Interviewer: The target is an HCP-like protein from Rhizophagus irregularis.

Target sequence: MYTADLGHNKAQYNLALMYKDGEGVEKDYNKTFEFSKRSAEGKYYRGVLQLGICYYEGIGTSVNKQKGYELIQEAKILEKRRTK

Starting minibinder: SSAQGERDLELFLEILANAMRQRERRWLAAGGKTPPADAFRPSPDMEPARDDFTPEERALVRRLAAGPDEAALEELVRLRVERTARINRRLAQ

Predicted structure:
């Protein structure tokens, strides 16, 4: 059972990956970061993970390894809640 | 916002259709006549689209995977936009 907001968050996550890899669109790390952030704001665990990776590696943003680590850990918690 | 989310969903569907066409072109350039099923999918790291699409929407995605189909793309986008707009009207009441 999904709301429209959950579908939006998954689409935003997919957009981040498409811009990161240049799939169907020219590669753009700034868009990767922006769509990862939008997906993470909706607490979609893959979006939170991707945003964490962006901060950890400096994809479309300045490197911030501490924030990246915190987001990656948050994504793990959210993933566990998803399967329950 | 819901409006931003709707624009993002529309953009995703357009880029997905473009990615499917690009994969088909690459497969045909490599000598294939009919692309393999995976040539029409987003990257393996993407979430499955099952929960994102109704059965009608999934049928349109399959048409896009079979080849270029502007009518299917337009209808898919329209169905997604209408559904989100309807939900938003109900939530605003």
């Amino acid at each position: 059972m999904y709301t429209a907001d959950l579908g939006h968050n998954k689409a935003q996550y997919n957009l981040a990956l498409m811009y990161k890899d240049g799939e169907g669109v020219e590669k753009d790390y700034n868009k990767t970061f922006e769509f990862s952030k939008r997906s993470a704001e909706g607490k979609y665990y893959r979006g939170v993970l991707q945003l964490g990776i962006c901060y950890y590696e400096g994809i479309g943003t300045s490197v911030n390894k501490q924030k990246g680590y915190e987001l990656i850990q948050e994504a793990k918690i959210l993933e566990k809640r998803r399967t329950k | 916002s819901s409006a931003q989310g709707e624009r993002d969903l529309e953009l995703f569907l357009e880029i997905l259709a473009n990615a499917m066409r690009q994969r088909e072109r690459r497969w045909l350039a490599a000598g294939g006549k009919t692309p393999p099923a995976d040539a029409f999918r987003p990257s393996p790291d993407m979430e499955p689209a099952r929960d994102d699409f109704t059965p009608e929407e999934r049928a349109l995605v399959r048409r896009l995977a079979a080849g270029p189909d502007e009518a299917a793309l337009e209808e898919l986008v329209r169905l997604r936009v209408e559904r989100t707009a309807r939900i938003n009207r109900r939530l605003a009441q």

Designer: Every structure and binding outcome here is predicted rather than measured.

Interviewer: What happens on changing the binder's asparagine 88 to tyrosine and leucine 91 to glutamate?

Designer: Predicted binding is greatly improved, and this becomes the working design. Neither original residue, both in helix 3, makes steady contact with the target. Now the pose shifts, and Tyr88 rests against target Gly7, Lys10 and Ala11 while hydrogen bonding to Asn14. Glu91 forms a salt bridge with target Lys10 and backbone hydrogen bonds with Leu6 and Gly7, and binder Ala92 reaches target His8. A ring covering small residues and an acid beside a lysine both make sense, so the credit belongs to the pair.

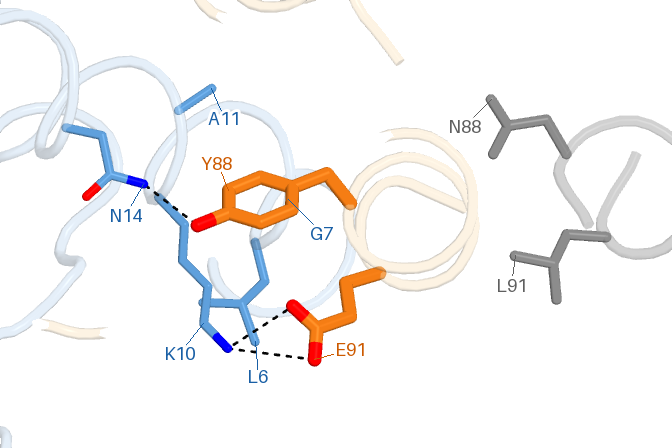
Asparagine 88 to tyrosine and leucine 91 to glutamate, with old side chains gray, new ones orange, and target Leu6, Gly7, Lys10, Ala11 and Asn14 blue. Each close-up shows one of several predicted models, with close polar atoms joined by dashes; the text follows the consensus of the predictions, so the two can differ.

Interviewer: What about phenylalanine 12 to tryptophan with glutamine 22 to glutamate?

Designer: That variant is far inferior by the score. In helix 1, Phe12 sits against target Ala11, Asn14, Leu15 and Met18, and Gln22 hydrogen bonds to the backbone of target Gly24. No reliable complex emerges, so I can only infer that tryptophan is too bulky or that glutamate lacks a needed hydrogen bond donor.

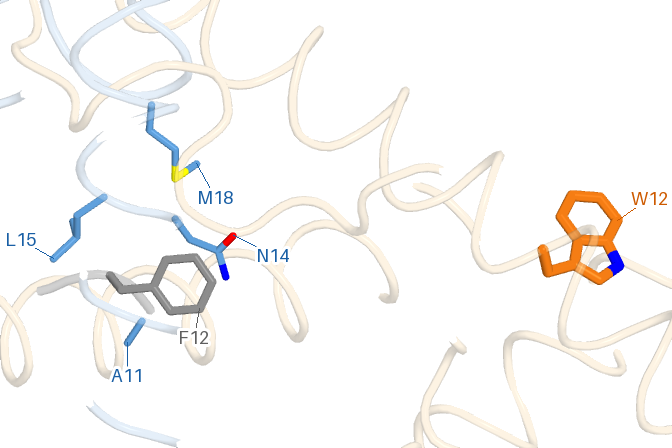
Phenylalanine 12 to tryptophan, with target Ala11, Asn14, Leu15 and Met18.

Interviewer: And aspartate 8 to alanine with isoleucine 15 to leucine?

Designer: Predicted binding is sharply reduced, and the binder's placement becomes uncertain. Asp8 normally hydrogen bonds to target Gln12, touches Phe35 and pairs with Arg38, while Ile15 nestles against target Met18, Tyr19, Gly24 and Val25. Alanine cannot make those polar links, and leucine's different branching may fit poorly.

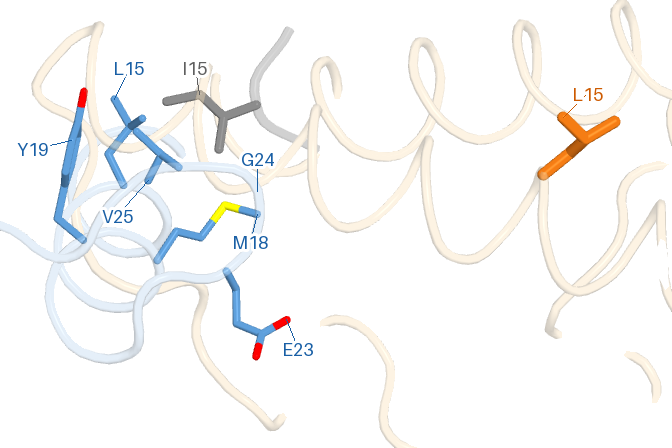
Isoleucine 15 to leucine, with target Met18, Tyr19, Gly24 and Val25.

Interviewer: How about glutamine 4 to glutamate and arginine 63 to lysine?

Designer: Predicted binding is essentially unchanged, so neither edit is kept. Position 4 leans on target Arg38 before and after, and position 63, in helix 2, has no steady target contact either way. Binder Glu91 loses its packing against target Lys10, apparently at little cost.

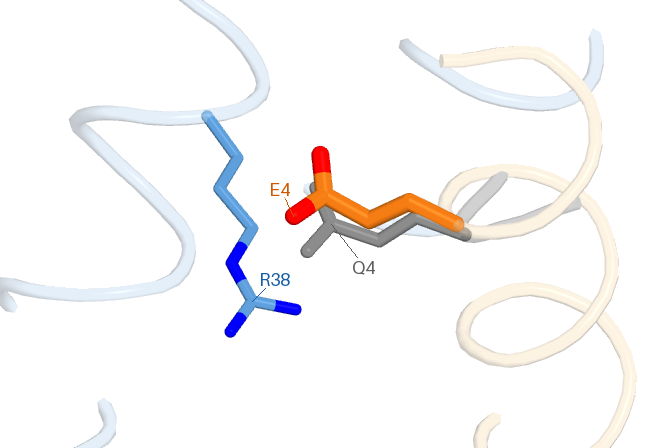
Glutamine 4 to glutamate, with target Arg38.

Interviewer: Leucine 9 to tyrosine, together with isoleucine 15 to tryptophan?

Designer: The pair is predicted to be very harmful. Leu9 lies against target His8 and Ala11, and Ile15 occupies the patch around target Met18. Large aromatic rings may crowd either site, though there is no trustworthy pose to confirm it.

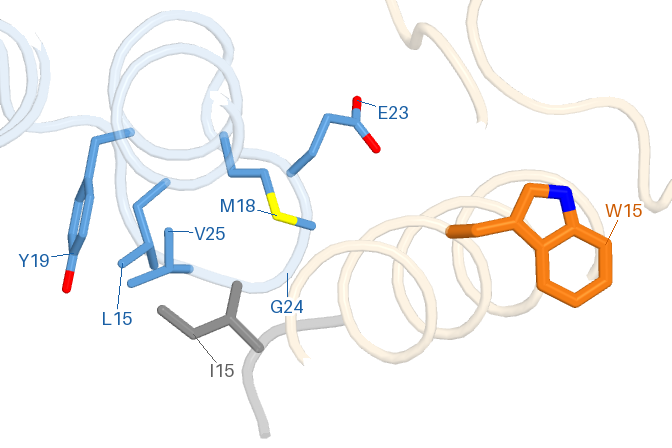
Isoleucine 15 to tryptophan, with target Leu15, Met18, Tyr19 and Val25.

Interviewer: What comes of alanine 19 to valine and arginine 23 to isoleucine?

Designer: By the score, a much inferior variant, with no clear docking position. Ala19 only grazes target Met18, Glu23 and Gly24, while binder Arg23 forms a salt bridge with target Glu23. Isoleucine removes that charge, and both new residues branch close to the backbone, which could weaken the helix.

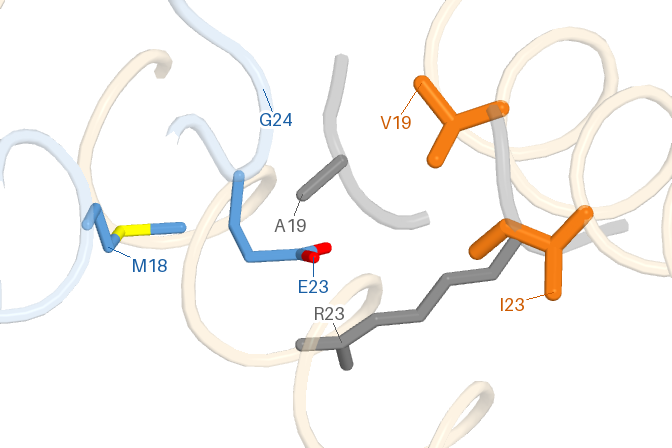
Alanine 19 to valine and arginine 23 to isoleucine, with target Met18, Glu23 and Gly24.

Interviewer: And isoleucine 15 to lysine with leucine 16 to asparagine?

Designer: Predicted binding is greatly reduced. Ile15 covers target Met18 and its neighbors, and Leu16 brushes that same methionine. The new contacts cannot be established, but charged and polar side chains probably suit this greasy surface poorly.

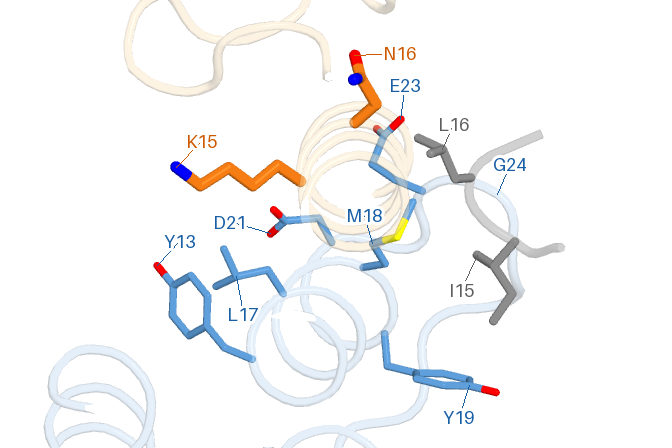
Isoleucine 15 to lysine and leucine 16 to asparagine, with target Leu17, Met18, Tyr19 and Glu23.

Interviewer: What about asparagine 18 to histidine and arginine 26 to tyrosine?

Designer: Together they are predicted to be very harmful, leaving the complex ill defined. Asn18 hydrogen bonds to the backbone of target Gly24, and Arg26 pairs with Glu23 in the same target loop. Histidine may miss the amide's geometry, and tyrosine offers no positive charge.

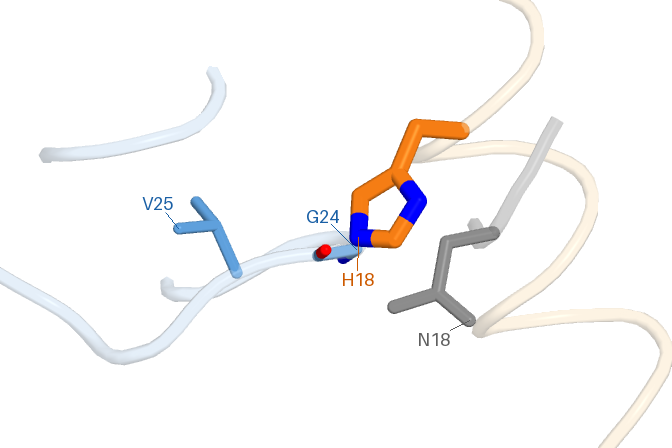
Asparagine 18 to histidine, with target Gly24 and Val25.

Interviewer: Leucine 9 to asparagine, plus aspartate 45 to serine?

Designer: This variant is far inferior by the score and cannot be placed reliably. Leu9 provides nonpolar contact with target His8 and Ala11, and Asp45, in a binder loop, touches target Tyr13. Asparagine may be too polar for its site, or serine too short.

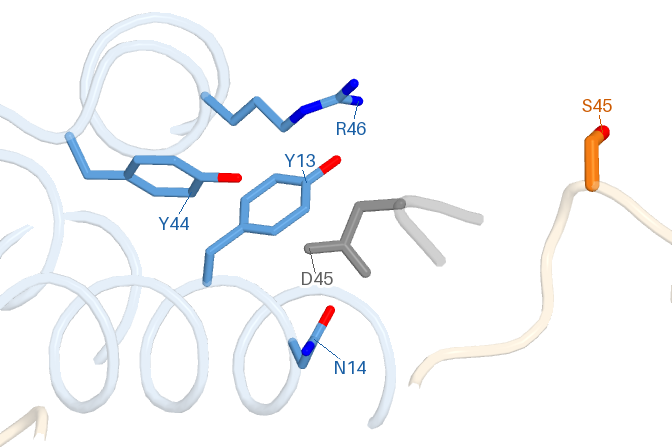
Aspartate 45 to serine, with target Tyr13, Asn14, Tyr44 and Arg46.

Interviewer: How do serine 2 to glutamine and tyrosine 88 to histidine fare?

Designer: Predicted binding is strongly reduced. Ser2 skims target Asp5 and His8, and Gln2 skims only His8. His88 retains none of the tyrosine's steady contacts, and binder Glu91 loses its backbone bonds to target Leu6 and Gly7, although binder Glu6 gains packing against target His8. The smaller ring may be unable to hold helix 3 in place.

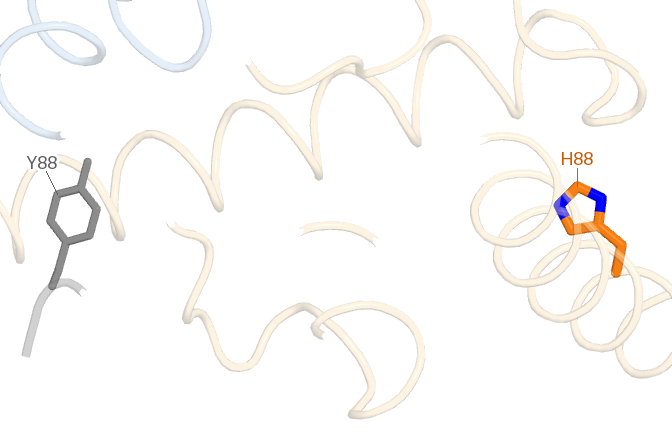
Tyrosine 88 to histidine in close-up.

Interviewer: And leucine 9 to isoleucine with arginine 26 to proline?

Designer: They are predicted to be very harmful, with no dependable pose. Isoleucine reshapes the side chain facing target His8 and Ala11. Proline gives up the salt bridge to target Glu23 and may distort helix 1. Either edit could be responsible.

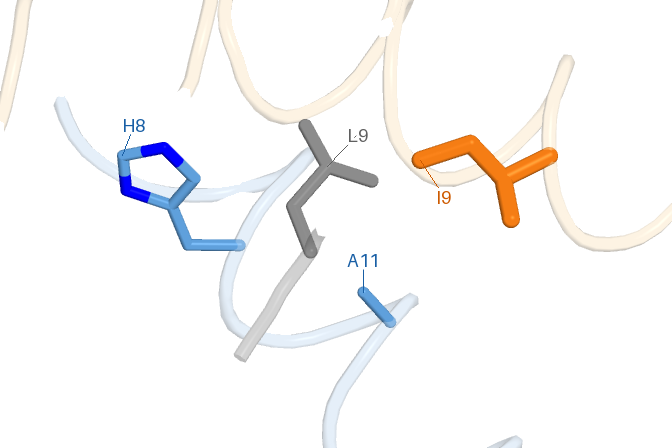
Leucine 9 to isoleucine, with target His8 and Ala11.

Interviewer: What about glutamine 4 to glutamate with isoleucine 15 to glutamate?

Designer: Predicted binding is greatly reduced, and the new contacts are uncertain. Glu4, beside target Arg38, appears harmless in the earlier variant, so suspicion falls on Glu15. It would put a charge where isoleucine meets target Met18, Tyr19 and Val25.

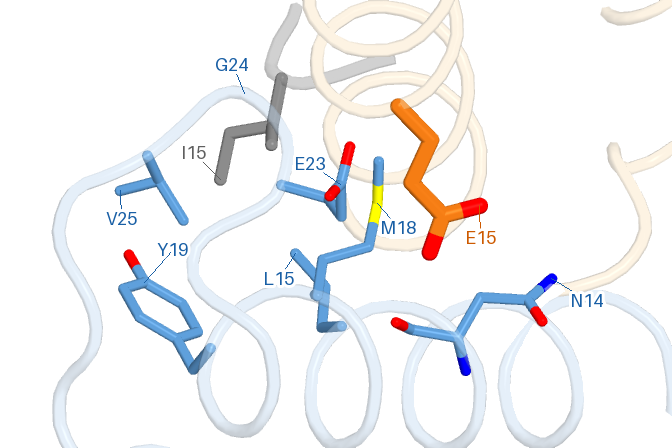
Isoleucine 15 to glutamate, with target Met18, Tyr19, Glu23 and Val25.

Interviewer: Aspartate 8 to tyrosine, along with glutamate 91 to valine?

Designer: The score rates that far inferior, and no convincing complex forms. The edits remove the acids that pair with target Arg38 and Lys10, respectively. Losing either salt bridge could matter, as could tyrosine's bulk near target Gln12 and Phe35.

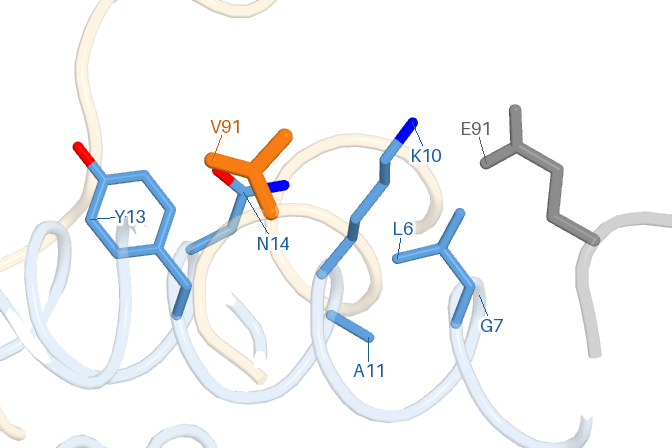
Glutamate 91 to valine, with target Leu6, Gly7 and Lys10.

Interviewer: What follows from tyrosine 88 to alanine and alanine 92 to glycine?

Designer: A large reduction in predicted binding. The pose shifts, Ala88 loses the ring's contacts, and Gly92 no longer holds target His8. Binder Glu91 again loses its backbone bonds, as in the histidine variant, suggesting that Tyr88 helps position its neighbors.

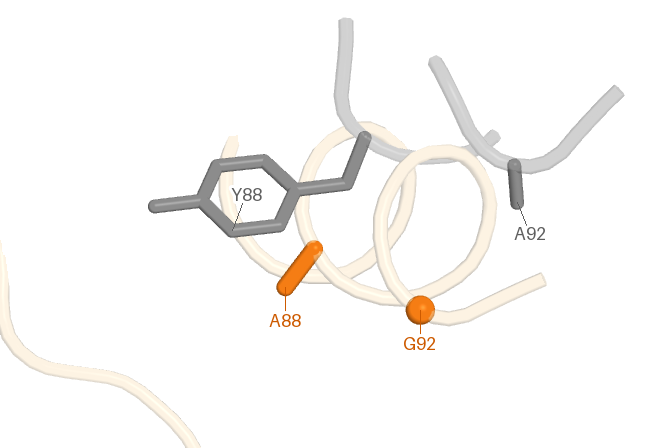
Tyrosine 88 to alanine and alanine 92 to glycine in close-up.

Interviewer: And phenylalanine 12 to valine with aspartate 45 to histidine?

Designer: That combination is predicted to be very harmful. Valine probably cannot span the surface from target Ala11 to Met18 as phenylalanine does, and histidine changes the size and charge beside target Tyr13. Without a credible pose, both explanations are tentative.

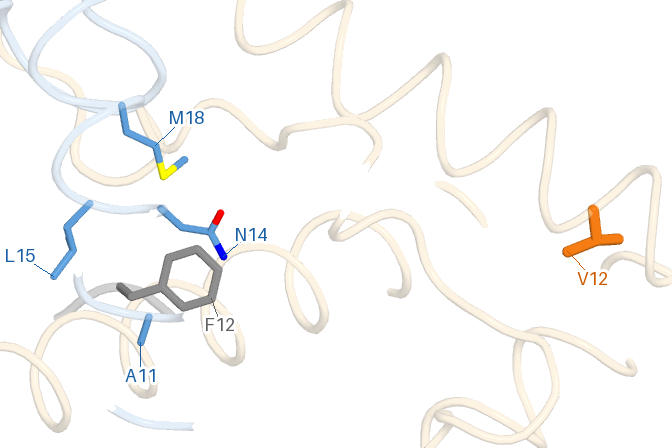
Phenylalanine 12 to valine, with target Ala11, Asn14, Leu15 and Met18.

Interviewer: How about aspartate 8 to phenylalanine and phenylalanine 12 to arginine?

Designer: Predicted binding is sharply reduced, with no settled arrangement. A nonpolar ring replaces the acid facing target Arg38, and a charge replaces the ring facing target Leu15 and Met18. Both sites seem chemically mismatched.

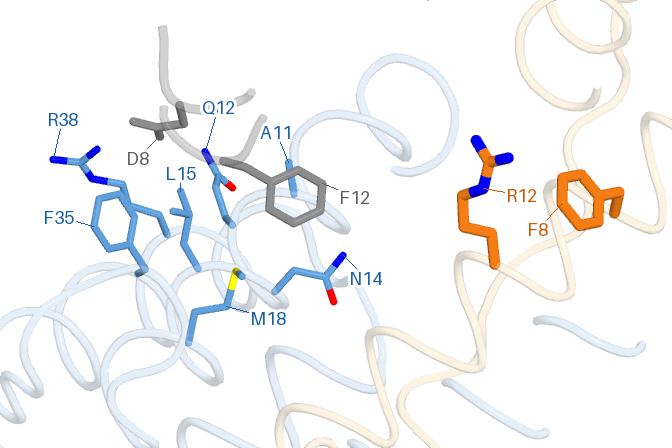
Aspartate 8 to phenylalanine and phenylalanine 12 to arginine, with target Gln12, Leu15, Met18, Phe35 and Arg38.

Interviewer: Glutamate 6 to tryptophan, with leucine 16 to alanine?

Designer: It is far inferior by the score, and its docking is uncertain. Glu6 hydrogen bonds to target His8, and Leu16 lightly contacts target Met18. These modest contacts do not readily explain so large a drop.

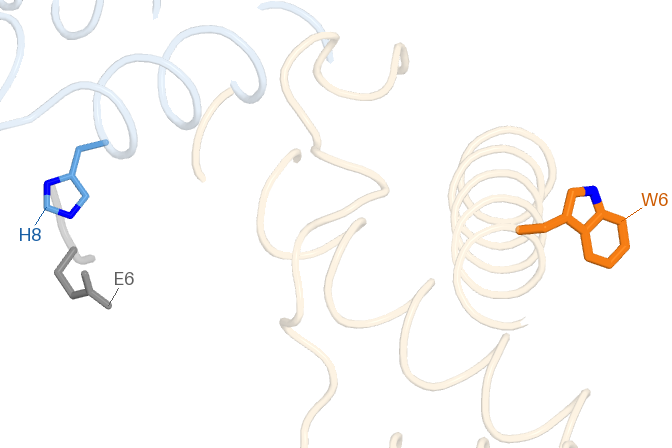
Glutamate 6 to tryptophan, with target His8.

Interviewer: What about isoleucine 15 to proline and arginine 80 to isoleucine?

Designer: They are predicted to be very harmful, leaving no reliable interface. Proline could kink helix 1 and forfeit the packing around target Met18. Arg80 has no steady target contact, though replacing it might disturb helix 3.

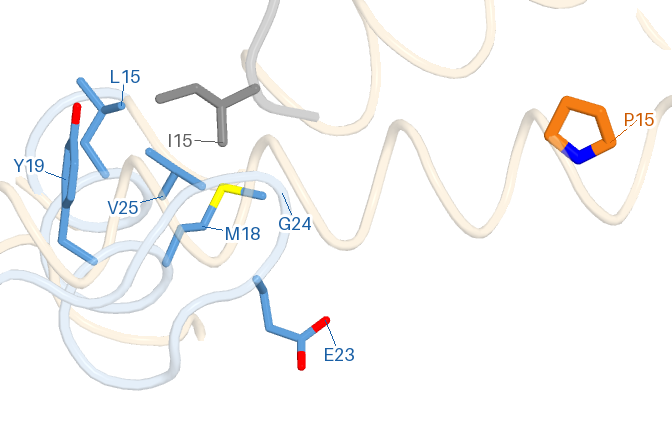
Isoleucine 15 to proline, with target Met18, Tyr19, Gly24 and Val25.

Interviewer: And glutamine 4 to glutamate with glutamate 47 to aspartate?

Designer: Predicted binding is improved, and both edits join the working design. Glu4 keeps glutamine's contact with target Arg38 and adds a salt bridge. Loop position 47 has no steady target contact before or after, and binder Glu91 loses its packing against target Leu6. The new charge pair may help, but Glu4 brings neither that bridge nor a gain alongside Lys63, so it cannot take sole credit.

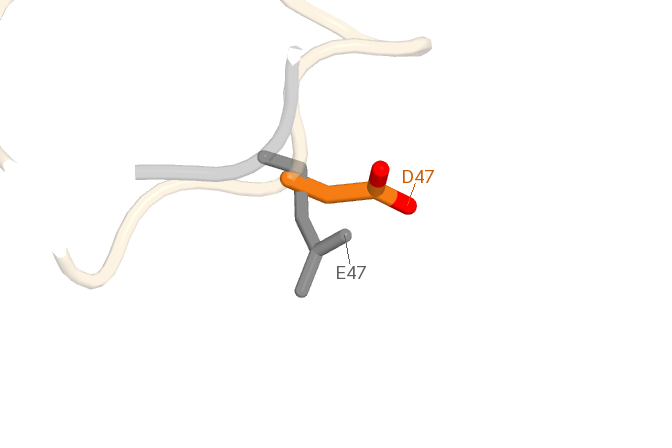
Glutamate 47 to aspartate in close-up.

Interviewer: Which design is best overall?

Designer: The one carrying Glu4, Asp47, Tyr88 and Glu91. It is far superior to the start by the score, with a confidently predicted interface.

Final sequence: SSAEGERDLELFLEILANAMRQRERRWLAAGGKTPPADAFRPSPDMDPARDDFTPEERALVRRLAAGPDEAALEELVRLRVERTARIYRREAQ

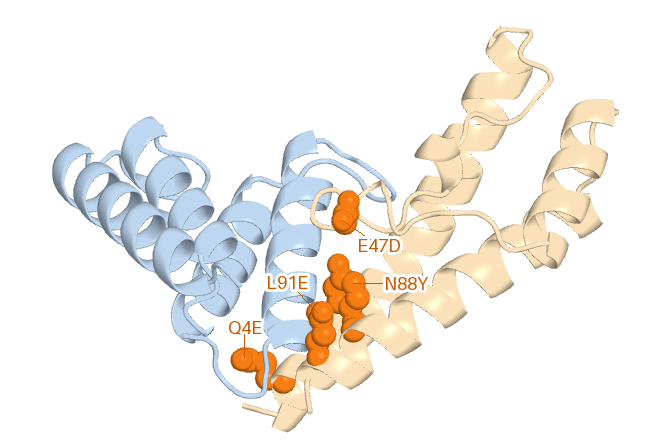
The whole final complex, with the target pale blue, the binder pale orange and side chains that differ from the start as orange spheres.

Interviewer: What does this target want from a binder?

Designer: The predictions favor a nonpolar center on helix 1, with Leu9, Leu11, Phe12 and Ile15 covering the surface around target Ala11, Leu15 and Met18. Around it, they favor acids at binder positions 4 and 8 for target Arg38, amides at 18 and 22 for the backbone of target Gly24, and arginines at 23 and 26 for target Glu23. On helix 3, they favor Tyr88 reaching target Asn14 and Glu91 pairing with target Lys10.

They disfavor charge or altered shape at binder positions 12 and 15, smaller residues at 88, proline in helix 1, and removal of the salt bridges. Because the edits come in pairs, each single-position preference remains an inference.